# Designing an antibody Fv against a glutaredoxin domain-containing protein

The target is a glutaredoxin domain-containing protein from Nitrospinota.

Target sequence: MTINIEILTKKDCCLCDDAKAIVERVLPDYHATLTLTDIESDPVLFESYKKRIPVVRINGEESFVYKTHETTLRKKLDKLV

Starting Fv, numbered sequentially along each chain: VH: QVQLVQSGAEVKKPGASVKVSCKASGYTLTKRSFHWVRQAPGQGLEYMGWISFKSGGTNYAQKFQGRVTMTRDTSISTVYMEVRRLRSDDTAVYYCATNYGRRDVWGQGTLVTVSS VL: DIVMTQSPSSLSASVGDRVTITCRASQNINKNLHWYQHEPGKAPKLLIYAASKLPGGVTSRFSGSGSGTDFTLTISTLQPEDFATYYCLQGYIMPPTFGGGTKVDIK

Folding the sequences together gives this model.
């Protein structure tokens, strides 16, 4: 089916916006799906991640915390194809 | 060279549960996710969710949240999908799929029939 | 969820015909649109990924185009093995969602 990229994010998060922009730029080049998970939607999730966002996961495995790098992201995705 | 082989057809009564297996043969990279898709008779394809093979993390389509559980056994290269509290409208062919080499690999499908 | 509206729901065509199928997304999905062929009794087969890219082993009779919300699958010269149901799938926002399908039948 697809490579799954998940971003744990919240509103008013500049680094989260940056991560989303990078991932959205990369997605068209891969058979991949993006999931945006709002940590404010669940109190347990918020407490776990409020000081540790954004988190970018590839197929359920954490690949980036705070900053996302496009070249590294492509390199990780290329290994999945 | 990669194949996904699913468990055989099942007949269940309403209220029961069904657990379908999907075994990867050949070499499957542990960094893959496995997806489940179903098709009820006369209907289109319906996406159910996915599981990360390595971490066991899951994400379910909202329609199935609370009734579906996906698990995996890394020692035998197998993923599982369980549907609980079956209803007659859960009658469908259930497919597992993964991404390999920029193309899909699909299981052969498992017919689950729910009837009284 | 993102709704995928596929058109037409069915069509009849002859071998040699050019067939065009459309898919519309309820919101912008960039190029995250995939096309599947599904024959009864077989697993679905990926034909086009990322709106326009062909995976290995797929004949160039199939082509895809579009970006944003409007997408098209074209079969340039229909062959006997192409009589099937075709589905679009958006993979942009979880959960991925299929269109309702287009059944291509022998005229």
């Amino acid at each position: 089916m697809t490579i799954n990229i998940e971003i744990l994010t919240k509103k008013d998060c500049c680094l989260c916006d940056d991560a989303k922009a990078i991932v959205e730029r990369v997605l068209p080049d891969y058979h991949a799906t993006l999931t945006l998970t709002d940590i404010e939607s669940d109190p347990v999730l918020f407490e776990s991640y409020k000081k540790r966002i954004p988190v970018v996961r590839i197929n359920g495995e954490e690949s980036f915390v705070y900053k996302t790098h496009e070249t590294t992201l492509r390199k990780k995705l290329d290994k999945l194809v | 060279q990669v194949q996904l082989v699913q468990s055989g057809a099942e007949v269940k009564k309403p209220g029961a549960s069904v657990k379908v297996s999907c075994k990867a043969s050949g070499y499957t990279l542990t960094k893959r996710s496995f997806h489940w898709v179903r098709q009820a008779p006369g209907q289109g394809l319906e996406y159910m969710g996915w599981i990360s093979f390595k971490s066991g993390g899951t994400n379910y389509a909202q329609k199935f949240q609370g009734r579906v559980t996906m698990t995996r056994d890394t020692s035998i290269s197998t993923v599982y999908m369980e549907v609980r509290r079956l209803r007659s409208d859960d009658t469908a062919v259930y497919y597992c799929a993964t991404n390999y080499g920029r193309r899909d690999v699909w299981g052969q499908g498992t017919l689950v029939t729910v009837s009284s | 969820d993102i709704v995928m509206t596929q058109s037409p729901s069915s069509l009849s065509a002859s071998v040699g015909d050019r067939v065009t199928i459309t898919c519309r997304a309820s919101q912008n999905i960039n190029k995250n649109l995939h096309w599947y062929q599904h024959e009864p009794g077989k697993a679905p087969k990926l034909l086009i990924y990322a709106a326009s890219k062909l995976p290995g082993g797929v004949t160039s009779r199939f082509s895809g185009s579009g970006s944003g919300t409007d997408f098209t699958l074209t079969i340039s010269t229909l062959q006997p093995e192409d009589f099937a149901t075709y589905y679009c799938l958006q993979g942009y926002i979880m959960p991925p969602t299929f269109g309702g399908g287009t059944k291509v039948d022998i005229k």

All structures and outcomes here come from computational predictions of the binding interface, not from measurements.

## Light-chain Y92M

Is binding better after light-chain Y92M? No, it is predicted to be about the same.

This CDR-L3 tyrosine hydrogen-bonds to target E24, rests against E24 and L27, and pairs its backbone with target L34. Methionine only grazes E24 and L34. Light-chain A50 gains contact with target P28, perhaps offsetting the losses. The starting design remains the running best.

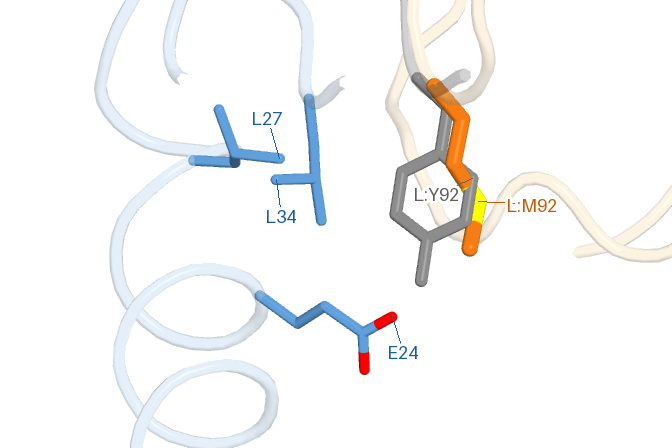
Light-chain Y92M near target E24, L27 and L34, with the old side chain gray, the new one orange and target residues blue. Dashes in these pictures mark polar contacts in a single prediction; the text counts only contacts that most of the models share.

## Heavy-chain S33R and light-chain P96M

How does heavy-chain S33R with light-chain P96M compare with the running best? It probably binds far worse.

In CDR-H1, S33 hydrogen-bonds to target N59, while P96 in CDR-L3 brushes target T33. With both enlarged, the complex cannot be modelled reliably. Crowding is plausible, but neither change can be blamed alone.

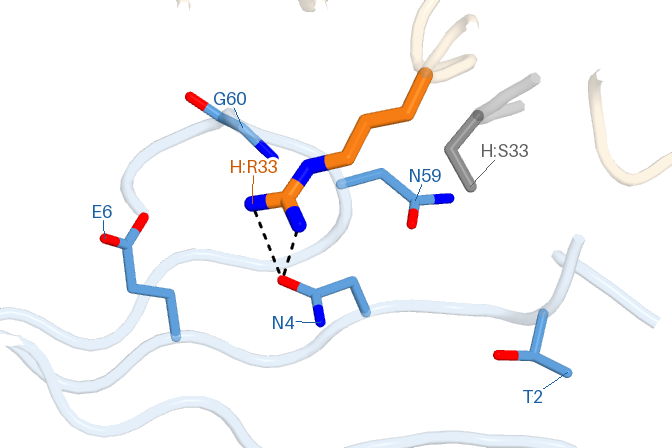
Heavy-chain S33R with target T2, N4, E6, N59 and G60.

## Light-chain N32L

Should you prioritize light-chain N32L? Yes, predicted binding rises.

Both side chains at this CDR-L1 position lie against L27 on a target helix, and nonpolar leucine is likely the better partner for it. Light-chain H34 and Y36 also gain hydrogen bonds, to the target's A32 backbone and H31 respectively, although light-chain G91 and Y92 lose some contacts. This candidate becomes the running best.

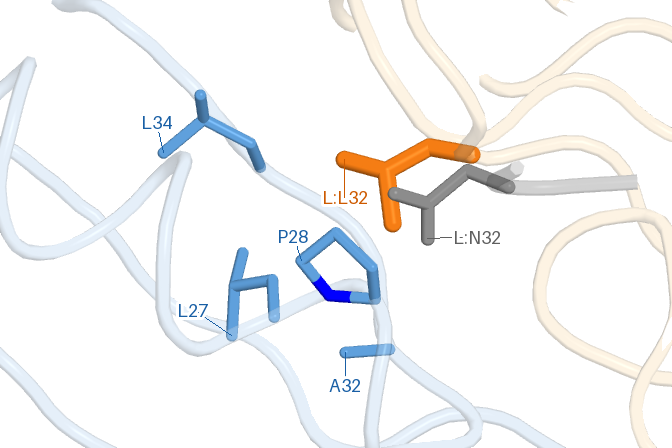
Light-chain N32L with target L27, P28, A32 and L34.

## Light-chain Y49V

Would light-chain Y49V hurt the grip on the target? No, binding is expected to hold steady.

The framework tyrosine touches target Y30 and H31, whereas the shorter valine reaches only H31. Hydrogen bonds elsewhere come and go, and the ring appears dispensable. The running best keeps Y49.

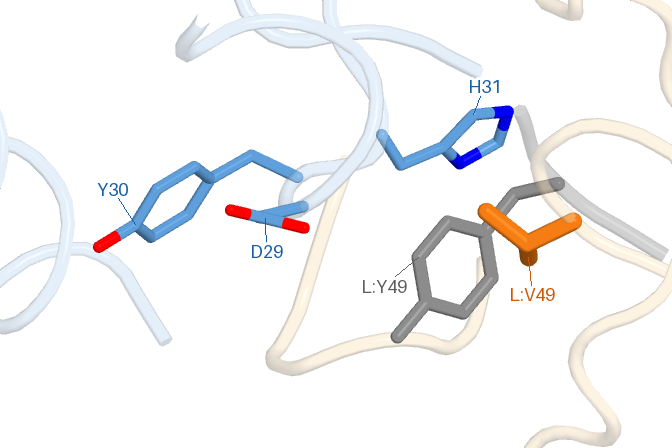
Light-chain Y49V with target D29, Y30 and H31.

## Heavy-chain H35R

Does heavy-chain H35R improve binding? No, the prediction is far worse.

This CDR-H1 histidine nestles against target M1 and T2, hydrogen-bonding to the T2 backbone and to N4. Arginine leaves the model without a dependable binding arrangement. A long, charged side chain probably fits poorly beside the target's N-terminus, so H35 stays.

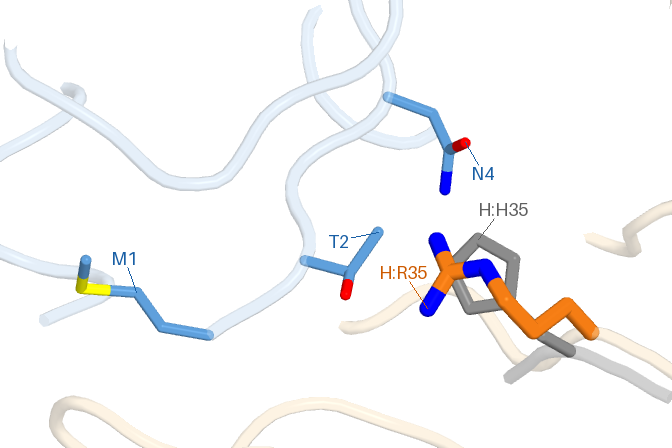
Heavy-chain H35R with target M1, T2 and N4.

## Light-chain I93L

How does light-chain I93L measure up to the running best? It probably matches it.

Isoleucine and leucine both just skim target L34 from CDR-L3. Rearranging a side chain with so little contact seems to matter little, and the change is not kept.

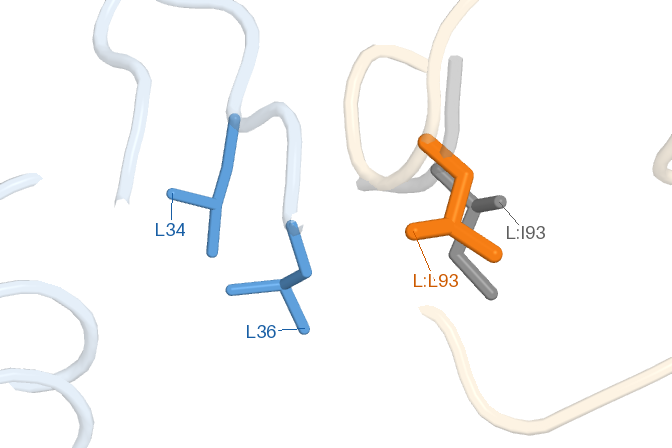
Light-chain I93L with target L34 and L36.

## Heavy-chain W50F and light-chain Y92D

Is heavy-chain W50F with light-chain Y92D worth making? No, predicted binding falls sharply.

W50 in CDR-H2 covers target N4, N59 and G60, and light-chain Y92 hydrogen-bonds to target E24. The candidate yields no trustworthy complex. Phenylalanine offers less surface and aspartate could repel E24, but the two effects cannot be separated.

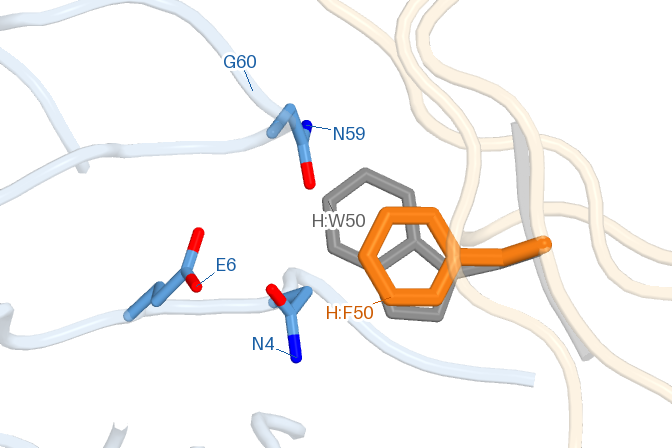
Heavy-chain W50F with target N4, E6, N59 and G60.

## Heavy-chain D104E and light-chain Y92H

Would heavy-chain D104E with light-chain Y92H weaken the hold? Yes, it is predicted to weaken greatly.

D104 in CDR-H3 hydrogen-bonds to the target's M1 backbone and H31, and light-chain Y92 meets target E24 and L34. After the changes, the binder's placement is uncertain. Glutamate's extra length may spoil the geometry at M1. Methionine was tolerated at light-chain 92, but that does not clear histidine.

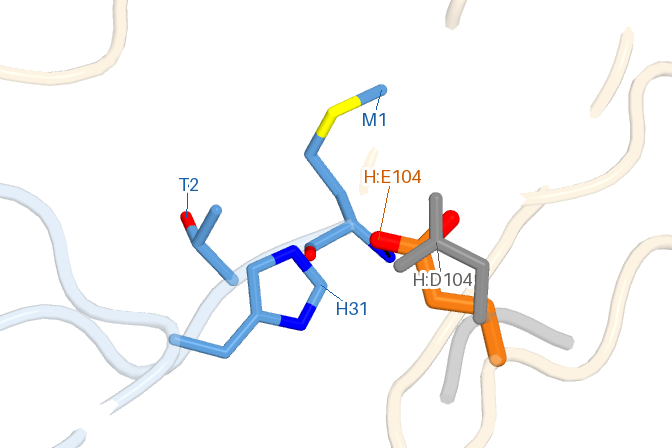
Heavy-chain D104E with target M1, T2 and H31.

## Light-chain L89G

Is binding stronger with light-chain L89G? No, it is computed to be about level.

This CDR-L3 leucine touches target M1, and glycine makes no consistent contact. Other binder residues surround M1, which may explain why the loss is tolerated. The running best retains leucine.

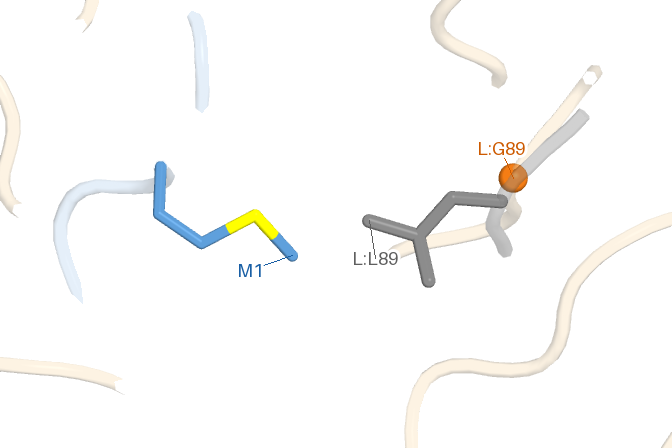
Light-chain L89G with target M1.

## Heavy-chain S33A and G57D

How do heavy-chain S33A and G57D fare against the running best? Together they probably equal it.

Alanine gives up serine's hydrogen bonds to target N4 and N59 but still sits against N59. In CDR-H2, aspartate replaces a glycine with no lasting contact and only brushes target R57 and G60, forming no salt bridge. Neither is carried forward.

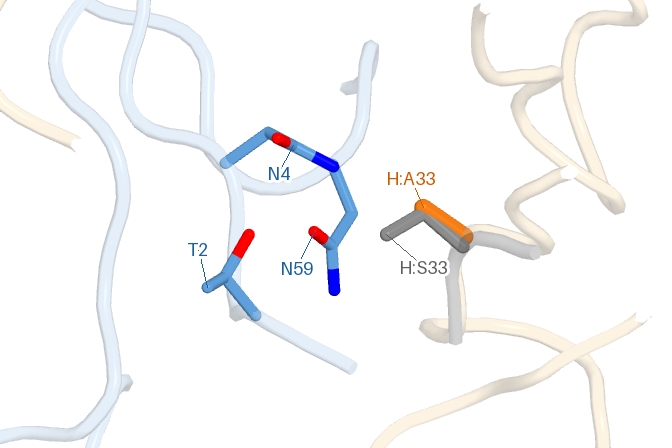
Heavy-chain S33A with target T2, N4 and N59.

## Heavy-chain S33A and light-chain P96A

Should heavy-chain S33A with light-chain P96A take priority? There is no particular reason, as predicted binding is unchanged.

Heavy-chain A33 again keeps contact with target N59 without the hydrogen bonds. Light-chain A96 loses proline's contact with target T33, while heavy-chain N99 gains a hydrogen bond to the target's L80 backbone. Small residues seem acceptable at both positions, but the running best stands.

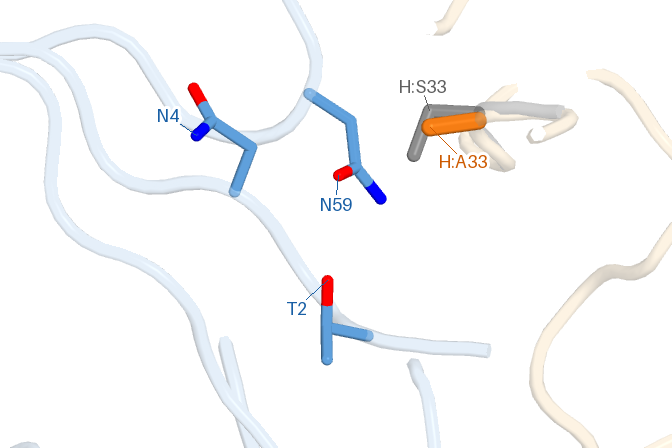
Heavy-chain S33A with target T2, N4 and N59.

## Light-chain K53R

Would light-chain K53R loosen the grip? No, modelled binding holds steady.

Lysine and arginine both form a salt bridge from CDR-L2 to target D29. Arginine also hydrogen-bonds to the backbone of target P28, where lysine simply made contact. The shared positive charge may be what counts, and lysine stays.

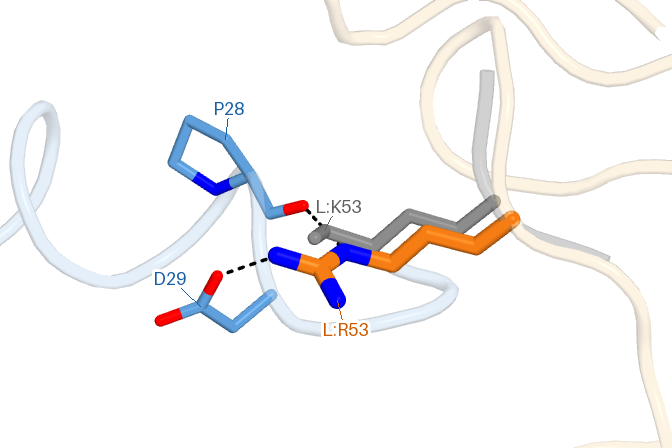
Light-chain K53R with target P28 and D29.

## Light-chain A50Y

Is binding better after light-chain A50Y? No, it is predicted to be worse.

Alanine in CDR-L2 touches target P28, and tyrosine extends to L27 as well. However, light-chain Y36, K53 and Y92 lose their packing against target M1, D29 and E24 respectively. The bulky ring may nudge the helix away from its other partners, so alanine stays.

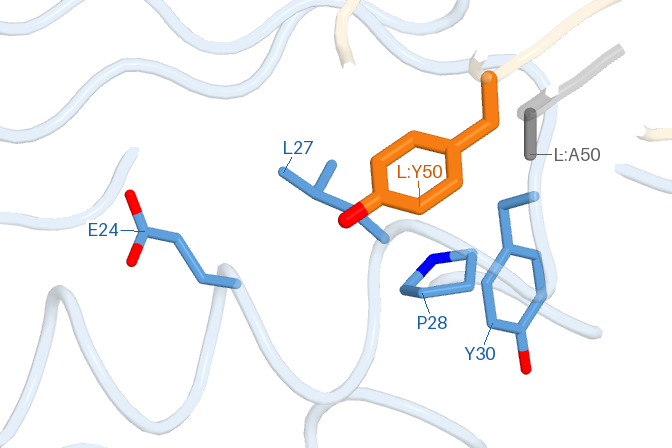
Light-chain A50Y with target E24, L27, P28 and Y30.

## Heavy-chain K54E

How does heavy-chain K54E compare with the running best? It probably binds about as well.

This CDR-H2 lysine forms a salt bridge with target E61. Glutamate remains against E61, now placing like charges together. The contacts do not explain why this costs so little. The change is not adopted.

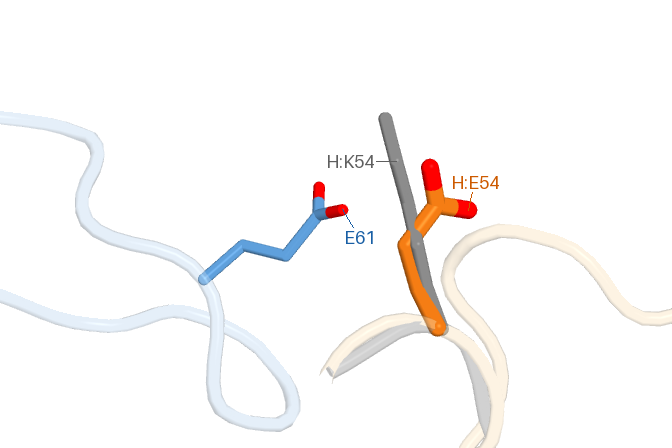
Heavy-chain K54E with target E61.

## Heavy-chain S55N and light-chain M94A

Should you prioritize heavy-chain S55N with light-chain M94A? Yes, predicted binding rises greatly.

In CDR-H2, serine only grazes target G60, whereas the longer asparagine hydrogen-bonds to that loop residue's backbone. In CDR-L3, alanine preserves methionine's contact with target T35 using much less bulk. The new bond, an easier fit against the strand, or both could account for the gain. Both changes enter the running best.

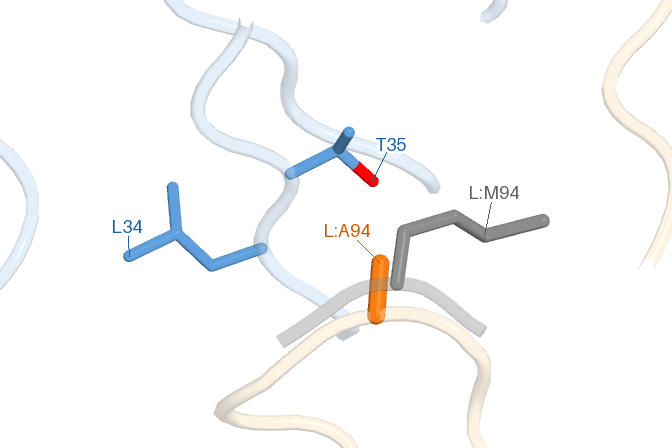
Light-chain M94A with target L34 and T35.

## Light-chain G91S and P96Y

Would light-chain G91S with P96Y hurt the grip? Yes, the expected loss is large.

In CDR-L3, serine keeps glycine's backbone pairing with target L34 and adds a hydrogen bond to the A32 backbone. Tyrosine keeps proline's contact with target T33 and adds hydrogen bonds to N4, T35 and the L34 backbone.

Yet heavy-chain S33 and H35 lose their hydrogen bonds to target N4, and H35 loses packing against T2. The added bulk may displace a better arrangement, though neither change is tested alone. Both are dropped.

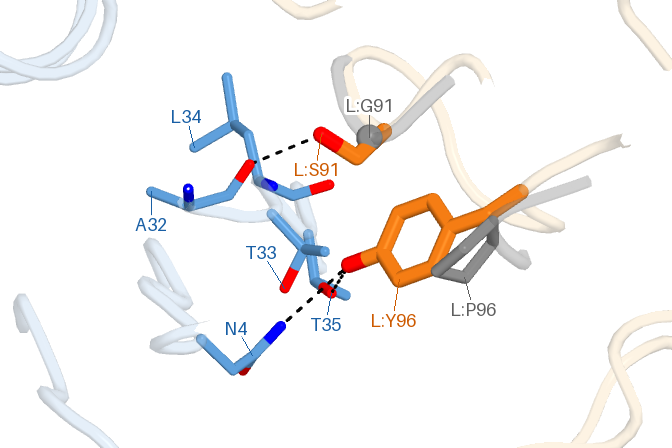
Light-chain G91S and P96Y with target N4, A32, T33, L34 and T35.

## Light-chain L89F

Does light-chain L89F strengthen binding? Yes, the prediction is better.

Phenylalanine contacts target M1, just as leucine does. Since glycine was tolerated here, leucine probably contributed little, while a broad aromatic ring may fill the space around the methionine well enough to help. This candidate becomes the running best.

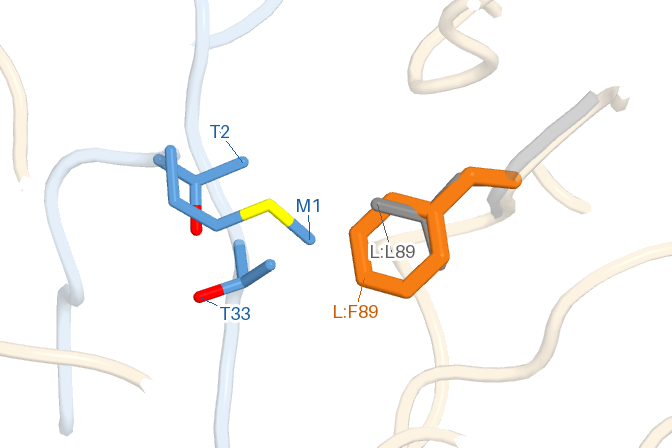
Light-chain L89F with target M1, T2 and T33.

## Light-chain K53R alongside F89

Does light-chain K53R outperform this running best? It probably just matches it.

As before, arginine preserves the salt bridge to target D29 and adds a hydrogen bond to the P28 backbone, with no clear benefit. Lysine is retained.

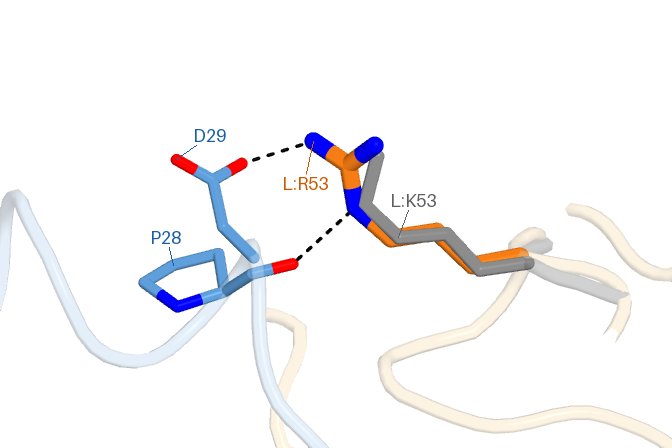
Light-chain K53R with target P28 and D29.

## What this target wants from a binder

The best design overall carries heavy-chain S55N and light-chain N32L, L89F and M94A. Its interface is confidently modelled, and it is predicted to bind far better than the start.

Final Fv: VH: QVQLVQSGAEVKKPGASVKVSCKASGYTLTKRSFHWVRQAPGQGLEYMGWISFKNGGTNYAQKFQGRVTMTRDTSISTVYMEVRRLRSDDTAVYYCATNYGRRDVWGQGTLVTVSS VL: DIVMTQSPSSLSASVGDRVTITCRASQNINKLLHWYQHEPGKAPKLLIYAASKLPGGVTSRFSGSGSGTDFTLTISTLQPEDFATYYCFQGYIAPPTFGGGTKVDIK

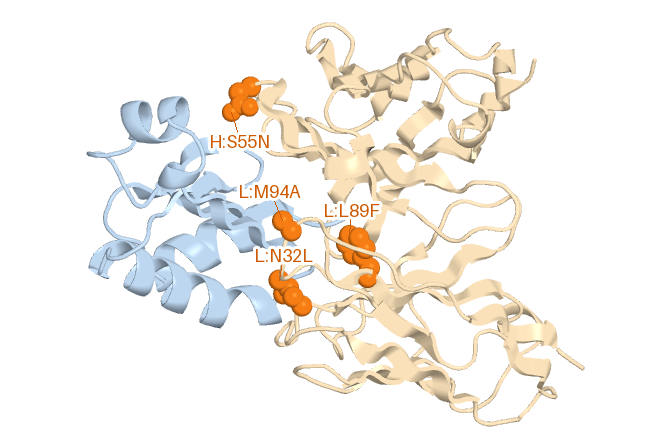
The final complex, with the target pale blue, the binder pale orange and side chains that differ from the start as orange spheres.

The predictions favor enclosing target M1. Light-chain F89 joins heavy-chain Y47 and W106 around it, while heavy-chain H35 and D104 hydrogen-bond to the nearby target backbone. Along the target helix, they favor nonpolar leucine at light-chain 32 against L27 and a small residue at light-chain 50 against P28. Either lysine or arginine at light-chain 53 pairs with target D29.

At the target's N59 and G60 loop, the favored design has a small residue at heavy-chain 33, tryptophan at 50 and asparagine at 55. That asparagine is supported only in combination with light-chain A94, which faces target T35. Light-chain 49 and 93 and heavy-chain 54 appear more forgiving.

The predictions argue against arginine at heavy-chain 35 and tyrosine at light-chain 50. They also disfavor enlarging light-chain 96 together with heavy-chain 33 or light-chain 91, and pairing heavy-chain W50F with light-chain Y92D or heavy-chain D104E with light-chain Y92H. Added bulk seems to pay only where it leaves the neighboring contacts intact.